# What the RNase P Protein Asks of a Nanobody

The target here is the protein component of ribonuclease P from Chloroflexota, a small protein that helps an RNA enzyme mature transfer RNAs. The binder is a nanobody, a single antibody domain that reaches its target mostly through three loops, CDR1, CDR2 and CDR3. Both the structures and the rankings below are computed, coming from a model that scores predicted interfaces; nothing has been measured in a lab.

Residues are numbered sequentially along each chain shown, not by an antibody scheme.

Target sequence: MKKELRIRKPLDFSHVYTNGRSWVNGLLVLKALHVDNSHESRFGFTVARRTGNTVVRNTVKRRLRESVRHTLVKDGWDMIFVARQKAAVVSYQELRDAVQSILSKANLLTIDRQEKT

Starting nanobody: QVKLEESGGGSVQTGGSLRLTCAASGRTFSIFVMGWFRQAPGKEREFVSGIDLIEGSTGYADSVKGRFTISRDNAKNTVDLQMNSLKPEDTAIYYCAAGDVDANIRREKDYDYWGQGTQVTVSS

The two are predicted to dock like this:
Amino acid sequence: MKKELRIRKPLDFSHVYTNGRSWVNGLLVLKALHVDNSHESRFGFTVARRTGNTVVRNTVKRRLRESVRHTLVKDGWDMIFVARQKAAVVSYQELRDAVQSILSKANLLTIDRQEKT
Amino acid sequence: QVKLEESGGGSVQTGGSLRLTCAASGRTFSIFVMGWFRQAPGKEREFVSGIDLIEGSTGYADSVKGRFTISRDNAKNTVDLQMNSLKPEDTAIYYCAAGDVDANIRREKDYDYWGQGTQVTVSS
């Protein structure tokens, strides 16, 4: 499913940080806030400063964004994915697996692989 | 970016107490660790206390354990350092600092954002 609405305003990012919940795995931190079931979910992507130079961080961010774009998630949420330092040295598949794992941990994953192929 | 503003510094007699507050503003979603460092005249800046903002673990320098307590106020987006049983050797400029995910709370170089510092003076 191709869909990505972005959290664009700094205040909206801060709102998720202040009022949302957090989950962690080896590659990612997810911060998420429930907004309204009638709205499509919005996404933010950041990369830890310690991950590398600008080129490295932009590459990780792009791979993270692509991983989330191909993942079926619940609507109604503002979600911020933070790539941890290790995310720069893993395979794309490992990053995708980490995205699915952290969304499952947060109960935000739509587990319908038998329906969506 | 992130701005950090310290408050609560001042002068106190030995045995007294002070409470330092650090307020974070700006892109605060990028900070995952906050800590306090101090620098006395003629000495290198040293770690005092730190807190992980996701899982809540804390750390203290040995010289302040049992006397200082770090805490976070989620409602105000602040981190406090309660300093009790103050000694003349606690006299220093106290700096609030913040780091991103994967920062080690004890390691000065892992902190990316720094406040301007607040003076604490403990007289005998």

In the starting pose, CDR1 lies against a target helix and the neighboring strands. Its Phe29 packs against the target's Phe13, Tyr17 and Thr46, while Phe32 covers Val29, Lys31 and Val82. CDR2 adds Ile54, near Ser22 and Val24. CDR3 is rich in acidic residues and faces a basic stretch of the target: Asp102 forms a salt bridge with Arg84, Asp110 forms one with Arg50, and Asp100 hydrogen-bonds to the backbone of Arg49. This design is the first baseline, and each trial is compared with the best design so far.

## CDR1 over the strands

Trial 1 makes a single substitution in CDR1, Phe32Leu. It ranks worse than the baseline, which stays in place. Phe32 lies across the target's Val29, Lys31 and Val82, but the model finds no dependable placement for Leu32. Leucine is also greasy, but it is smaller and has no aromatic ring, so it probably covers this patch less well.

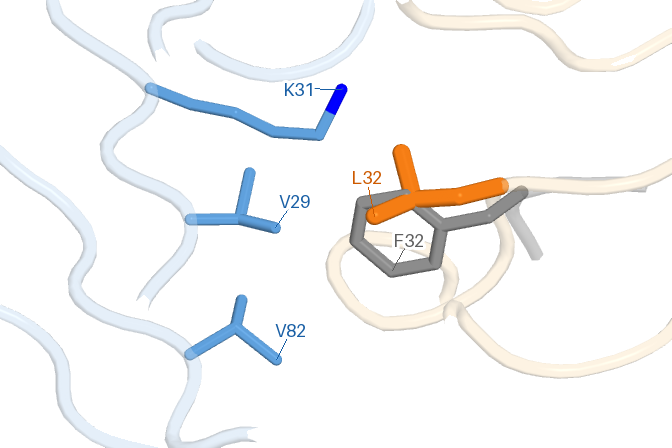
Phe32Leu beside the target's Val29, Lys31 and Val82, with the old side chain in gray, the new one in orange and the target in blue. Here and below, any dashes link polar atoms that lie close in one sampled model; some don't hold up in repeat predictions, and the text doesn't count them.

Trial 2 turns to a neighbor in the same loop with Ser30Ile. The variant ranks level with the baseline, so the design is left unchanged. Neither side chain keeps a lasting contact with the target. The differences lie in CDR3, where Asp100 gains a salt bridge with Arg50 and Val101 loses its packing on Ala48. A greasy side chain seems to find nothing to grip here.

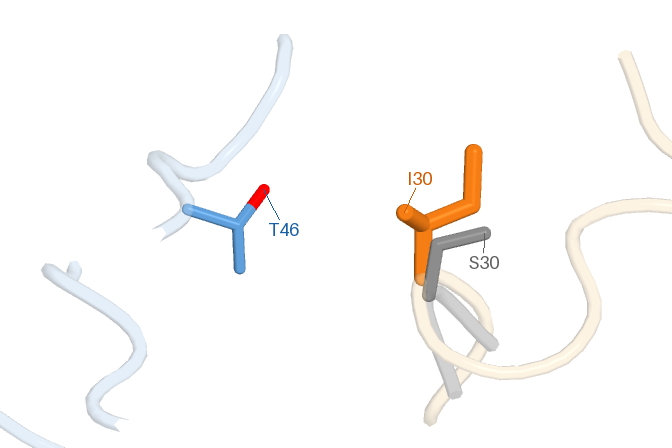
Ser30Ile near the target's Thr46.

Trial 3 pairs Phe32Ile in CDR1 with Asp112Leu near the end of CDR3. The pair ranks far worse, and the baseline holds. Phe32 has its strand patch to cover, and Asp112 packs on the target's Arg49; neither replacement gets a trustworthy position. Losing an aromatic ring and a negative charge beside an arginine could both hurt, but the trial cannot divide the blame.

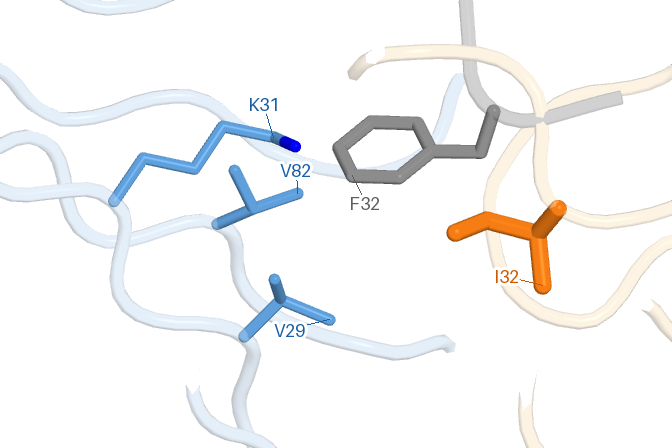
Phe32Ile beside the target's Val29, Lys31 and Val82.

## CDR3 and the basic patch

Trial 4 changes CDR3 in several places at once: Asp100Ser/Asp110Tyr/Tyr113Leu. By the score it is far inferior to the baseline, which carries on. Asp100 packs on Ala48 and hydrogen-bonds to the backbone of Arg49, Asp110 forms a salt bridge with Arg50, and Tyr113 makes only light contact with Arg49. The variant's pose is too uncertain to show what replaces them. Two negative charges disappear from a basic surface, a likely though unproven cause.

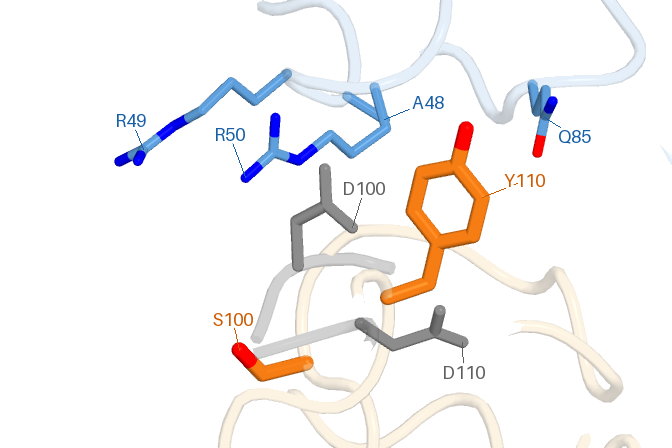
Asp100Ser and Asp110Tyr beside the target's Ala48, Arg49, Arg50 and Gln85.

Trial 5 combines Leu53Ala in CDR2 with Asp100Ser and Tyr113Thr in CDR3. Again the result is far worse, and the baseline is kept. Leu53 and Tyr113 make only slight contact, with the target's Tyr17 and Arg49 respectively, whereas Asp100 holds the firmer contacts to Ala48 and Arg49. With no reliable pose for the variant, the loss of Asp100's charge is a reasonable suspect, not an isolated one.

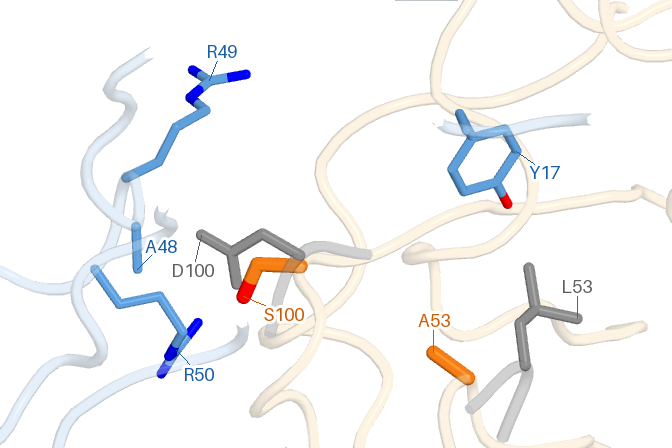
Asp100Ser and Leu53Ala, laid onto the earlier design's pose, near the target's Tyr17, Ala48, Arg49 and Arg50.

## CDR1 against the helix

Trial 6 makes two CDR1 substitutions, Phe29Trp/Ile31Met. Together they rank better, and this design becomes the baseline. Phe29 packs on Phe13, Tyr17 and Thr46; Trp29 moves its packing toward the helix, onto Pro10, Phe13, Ser14 and Tyr17. Met31 brushes Tyr17, where Ile31 had a backbone hydrogen bond. The larger aromatic surface may help, but the two changes arrive together, and CDR3 contacts to Arg49 and Arg50 also shift.

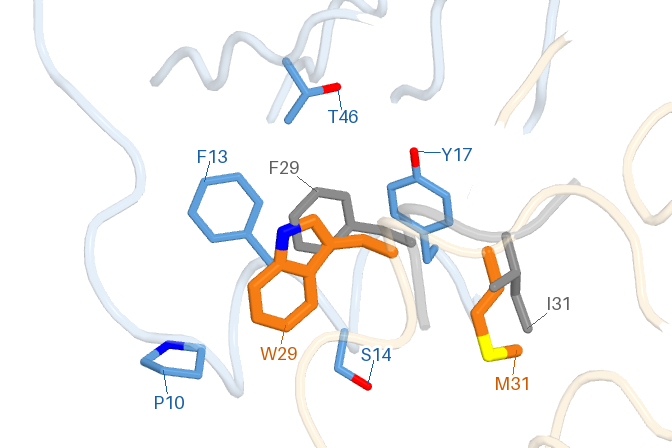
Phe29Trp and Ile31Met beside the target's Pro10, Phe13, Ser14, Tyr17 and Thr46.

Trial 7 joins Trp29Phe in CDR1 to Ala103Gly and Asp110Gly in CDR3. The combination falls far below the baseline, which is retained. Trp29 packs along the helix, Ala103 lightly touches Arg50, and Asp110 both packs on Arg50 and hydrogen-bonds to it through its own backbone. None of the new residues can be placed reliably. Glycine has no side chain to offer Arg50, so losing the acid at 110 may matter, though nothing here isolates it.

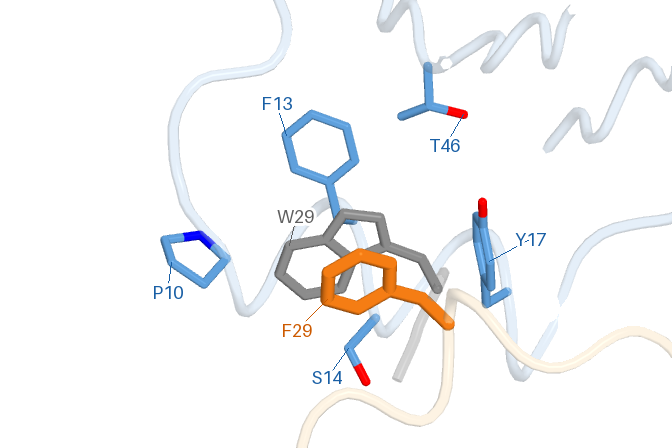
Trp29Phe beside the target's Pro10, Phe13, Ser14, Tyr17 and Thr46.

## CDR2 and the tip of CDR1

Trial 8 tests Ile54Pro in CDR2. It is inferior by the score, and the baseline does not move. Ile54 lightly touches Ser22, Val24, Val29 and Lys31, while Pro54 packs more firmly on Val24 alone. Proline is the smaller side chain, so it may give up useful breadth across the strands, though the contacts give only a partial explanation.

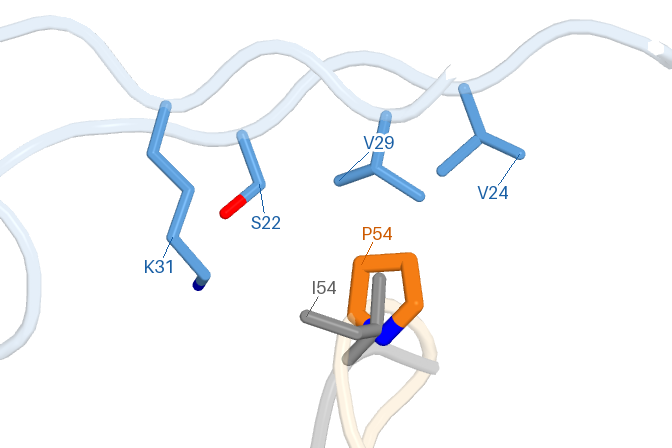
Ile54Pro near the target's Ser22, Val24, Val29 and Lys31.

Trial 9 replaces a small polar residue in CDR1 through Thr28Ile. This one ranks better and becomes the new baseline. Thr28 only grazes Tyr17, whereas Ile28 packs on both Ser14 and Tyr17. The likely reason is that a larger, greasier side chain makes better use of the helix surface.

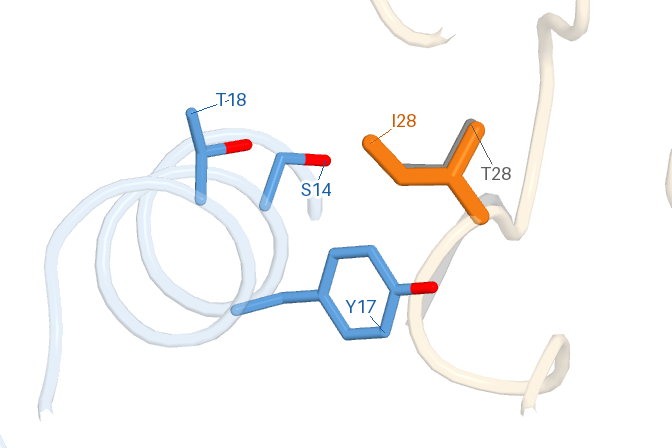
Thr28Ile beside the target's Ser14, Tyr17 and Thr18.

## CDR3 alongside its neighbors

Trial 10 puts serine at two positions, Ile28Ser in CDR1 and Asp102Ser in CDR3. It ranks far worse, leaving the baseline as it was. Ser28 has no lasting contact in place of Ile28's packing on Ser14 and Tyr17. Asp102 gives up its salt bridge with Arg84 and its hydrogen bond to the backbone of Gln85; Ser102 turns to Arg50 instead. A new salt bridge from Asp112 to Arg49 evidently does not compensate. Lost charge and lost greasy surface both fit the result.

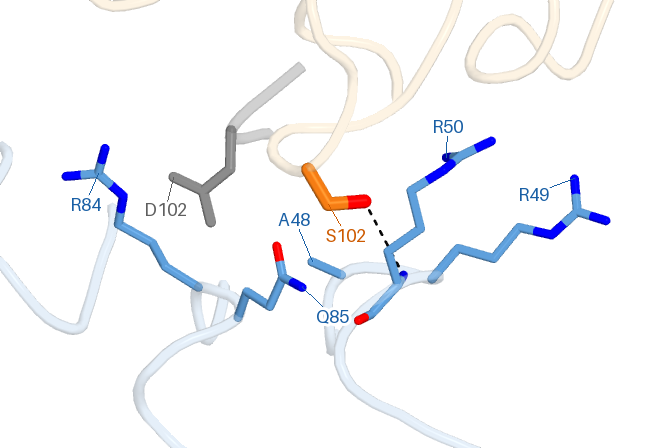
Asp102Ser beside the target's Ala48, Arg49, Arg50, Arg84 and Gln85.

Trial 11 brings together Leu53Val in CDR2 and Asp100Gln/Val101Phe in CDR3. The outcome is far worse, and the baseline remains. Val101 packs on Ala48, Val82 and Arg84, next to Asp100's contacts with Ala48 and Arg49; Leu53 just reaches Tyr17. The model cannot settle the replacements. Glutamine is polar but uncharged, and phenylalanine is much larger than valine, so either could be at fault.

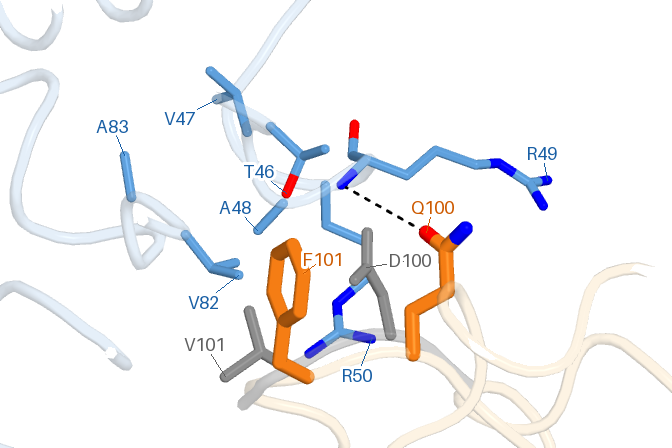
Val101Phe and Asp100Gln near the target's Thr46, Val47, Ala48, Arg49, Arg50, Val82 and Ala83.

Trial 12 couples Ile28Tyr in CDR1 with Val101Thr in CDR3. There is no real difference in rank, so the baseline continues. Tyr28 packs on Tyr17 and hydrogen-bonds to Ser14, keeping both of Ile28's partners. Thr101 stays on Arg84 but exchanges Ala48 and Val82 for Val29. Ile54 gains packing on Val24 and Val29, while Asp100 loses its hydrogen bond to Arg49's backbone. These gains and losses may roughly cancel.

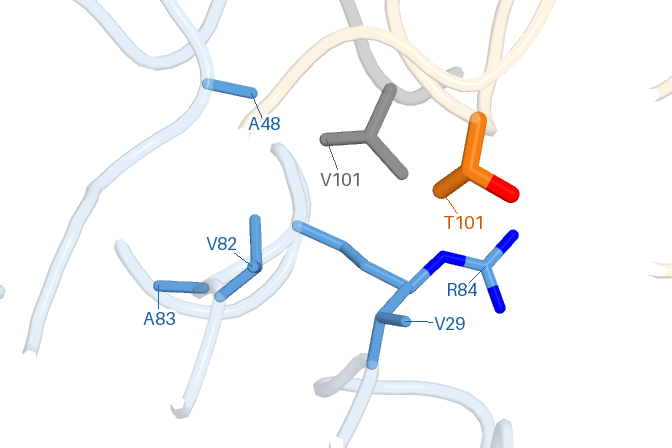
Val101Thr near the target's Val29, Ala48, Val82, Ala83 and Arg84.

## CDR1 and CDR2 around Tyr17

Trial 13 changes both loops with Ser30Arg/Met31Ile/Leu53Tyr. The trio ranks better and is carried forward as the baseline. Arg30 hydrogen-bonds to the backbone of Val47, where Ser30 had no steady partner. Tyr53 packs on Tyr17, which Leu53 only grazed, and residue 31 keeps its backbone hydrogen bond to Tyr17 as either Met or Ile. The longer polar side chain and the added aromatic ring both look helpful, but their shares cannot be separated.

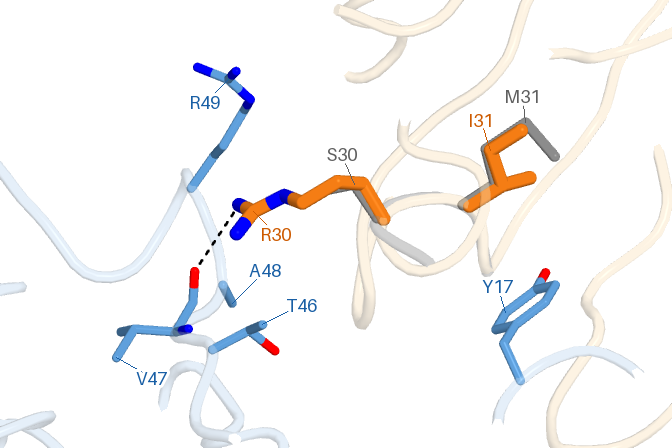
Ser30Arg and Met31Ile beside the target's Tyr17, Thr46, Val47, Ala48 and Arg49.

Trial 14 returns to one CDR1 position with Ile28Thr. It ranks worse, and the baseline stands. Thr28 still packs on Tyr17 but no longer on Ser14, and extra packing of Phe32 on Val29 does not make up the difference. The smaller, more polar side chain probably covers too little of the helix.

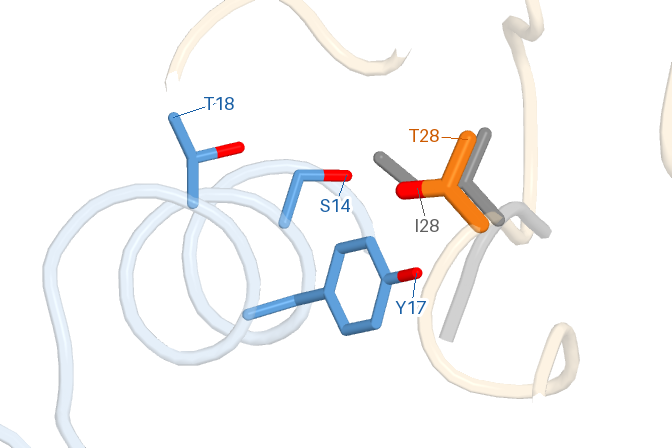
Ile28Thr beside the target's Ser14, Tyr17 and Thr18.

Trial 15 makes Trp29Phe on its own. The two designs rank about equally, and the baseline is kept. Trp29 packs on Pro10, Phe13, Ser14 and Tyr17; Phe29 holds Pro10, Phe13 and Tyr17 and picks up Thr46 in place of Ser14. Either aromatic ring appears able to serve this surface.

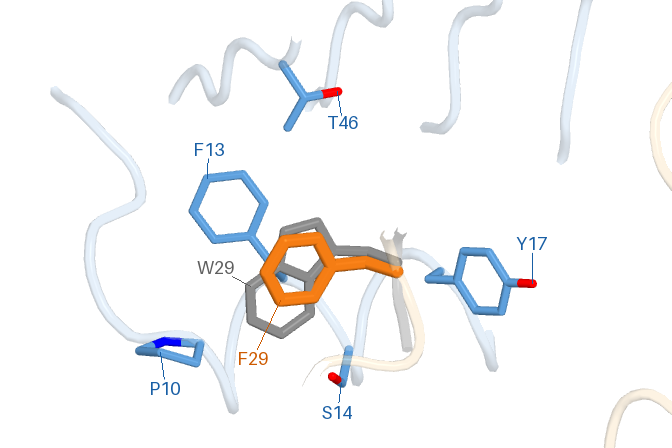
Trp29Phe beside the target's Pro10, Phe13, Ser14, Tyr17 and Thr46.

Trial 16 spans CDR1 and CDR2 with Ile28Asn/Phe32Tyr/Tyr53Asn. It proves inferior by the score, so the baseline is unchanged. Asn28 hydrogen-bonds to Ser14 and packs on Tyr17, Tyr32 adds Tyr17 to its contacts with Lys31 and Val82, and Asn53 swaps packing on Tyr17 for a hydrogen bond. Contact is kept at every site, so the contacts alone do not explain the drop; having less greasy and aromatic surface at 28 and 53 is one possibility.

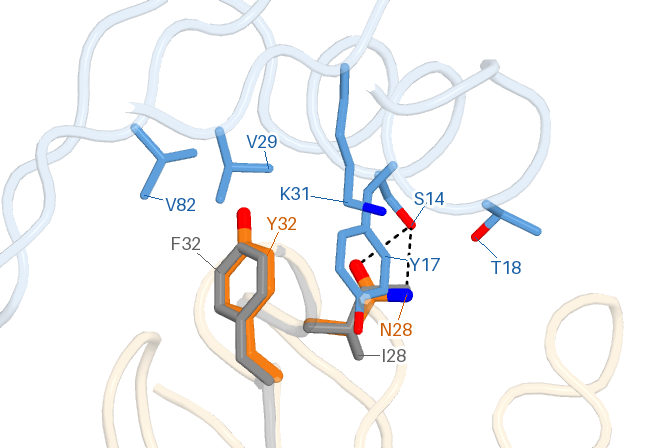
Phe32Tyr and Ile28Asn beside the target's Ser14, Tyr17, Thr18, Val29, Lys31 and Val82.

## The best design and what the target wants

The best design overall is the one from trial 13. It differs from the start by Thr28Ile/Phe29Trp/Ser30Arg/Leu53Tyr, ranks far better than the start, and has a confidently predicted interface.

Final nanobody: QVKLEESGGGSVQTGGSLRLTCAASGRIWRIFVMGWFRQAPGKEREFVSGIDYIEGSTGYADSVKGRFTISRDNAKNTVDLQMNSLKPEDTAIYYCAAGDVDANIRREKDYDYWGQGTQVTVSS

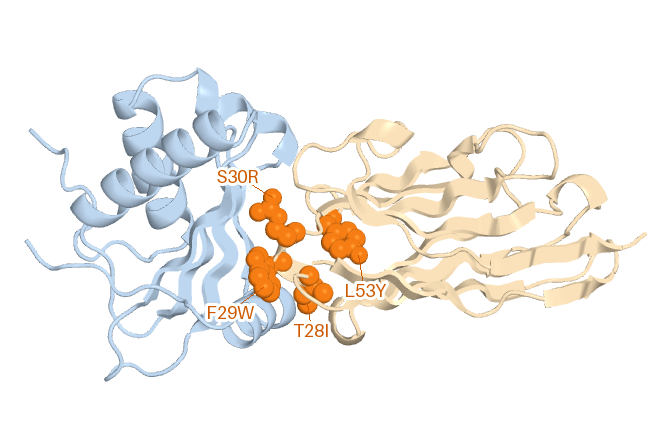
The whole final complex, with the target in pale blue, the nanobody in pale orange and the side chains that differ from the start as orange spheres.

The predictions favor a binder that sets greasy and aromatic side chains against the helix and strands, and acids against the arginines.

Position 28 has the clearest lesson. Isoleucine beats threonine in both directions of the swap, by covering Ser14 and Tyr17. Tyrosine may also serve, having ranked level alongside a CDR3 change, while serine and asparagine appear only in combinations that lose ground. Position 29 wants an aromatic ring, and tryptophan and phenylalanine rank alike when compared directly. Position 32 favors phenylalanine over leucine; isoleucine and tyrosine also fall short there, but only in company.

Around these, arginine at 30 and tyrosine at 53 belong to a winning combination, reaching Val47's backbone and Tyr17. Isoleucine at 30 brings no gain. At 54, isoleucine is preferred to proline.

In CDR3, the safest course is to keep the acids. Asp100, Asp102 and Asp110 face Arg49, Arg84 and Arg50, and every trial that replaces one of them ranks far worse. Asp112, beside Arg49, follows the same pattern in its one test. All of these losses come with other substitutions, so the case for each acid is strong in chemistry but not isolated. Val101 seems to tolerate threonine, while phenylalanine there remains a doubtful choice.

What to avoid, then, is removing negative charge opposite the arginines, or shrinking the side chains that cover Tyr17 and the strands. A new hydrogen bond is not, by itself, a sign of a better predicted binder.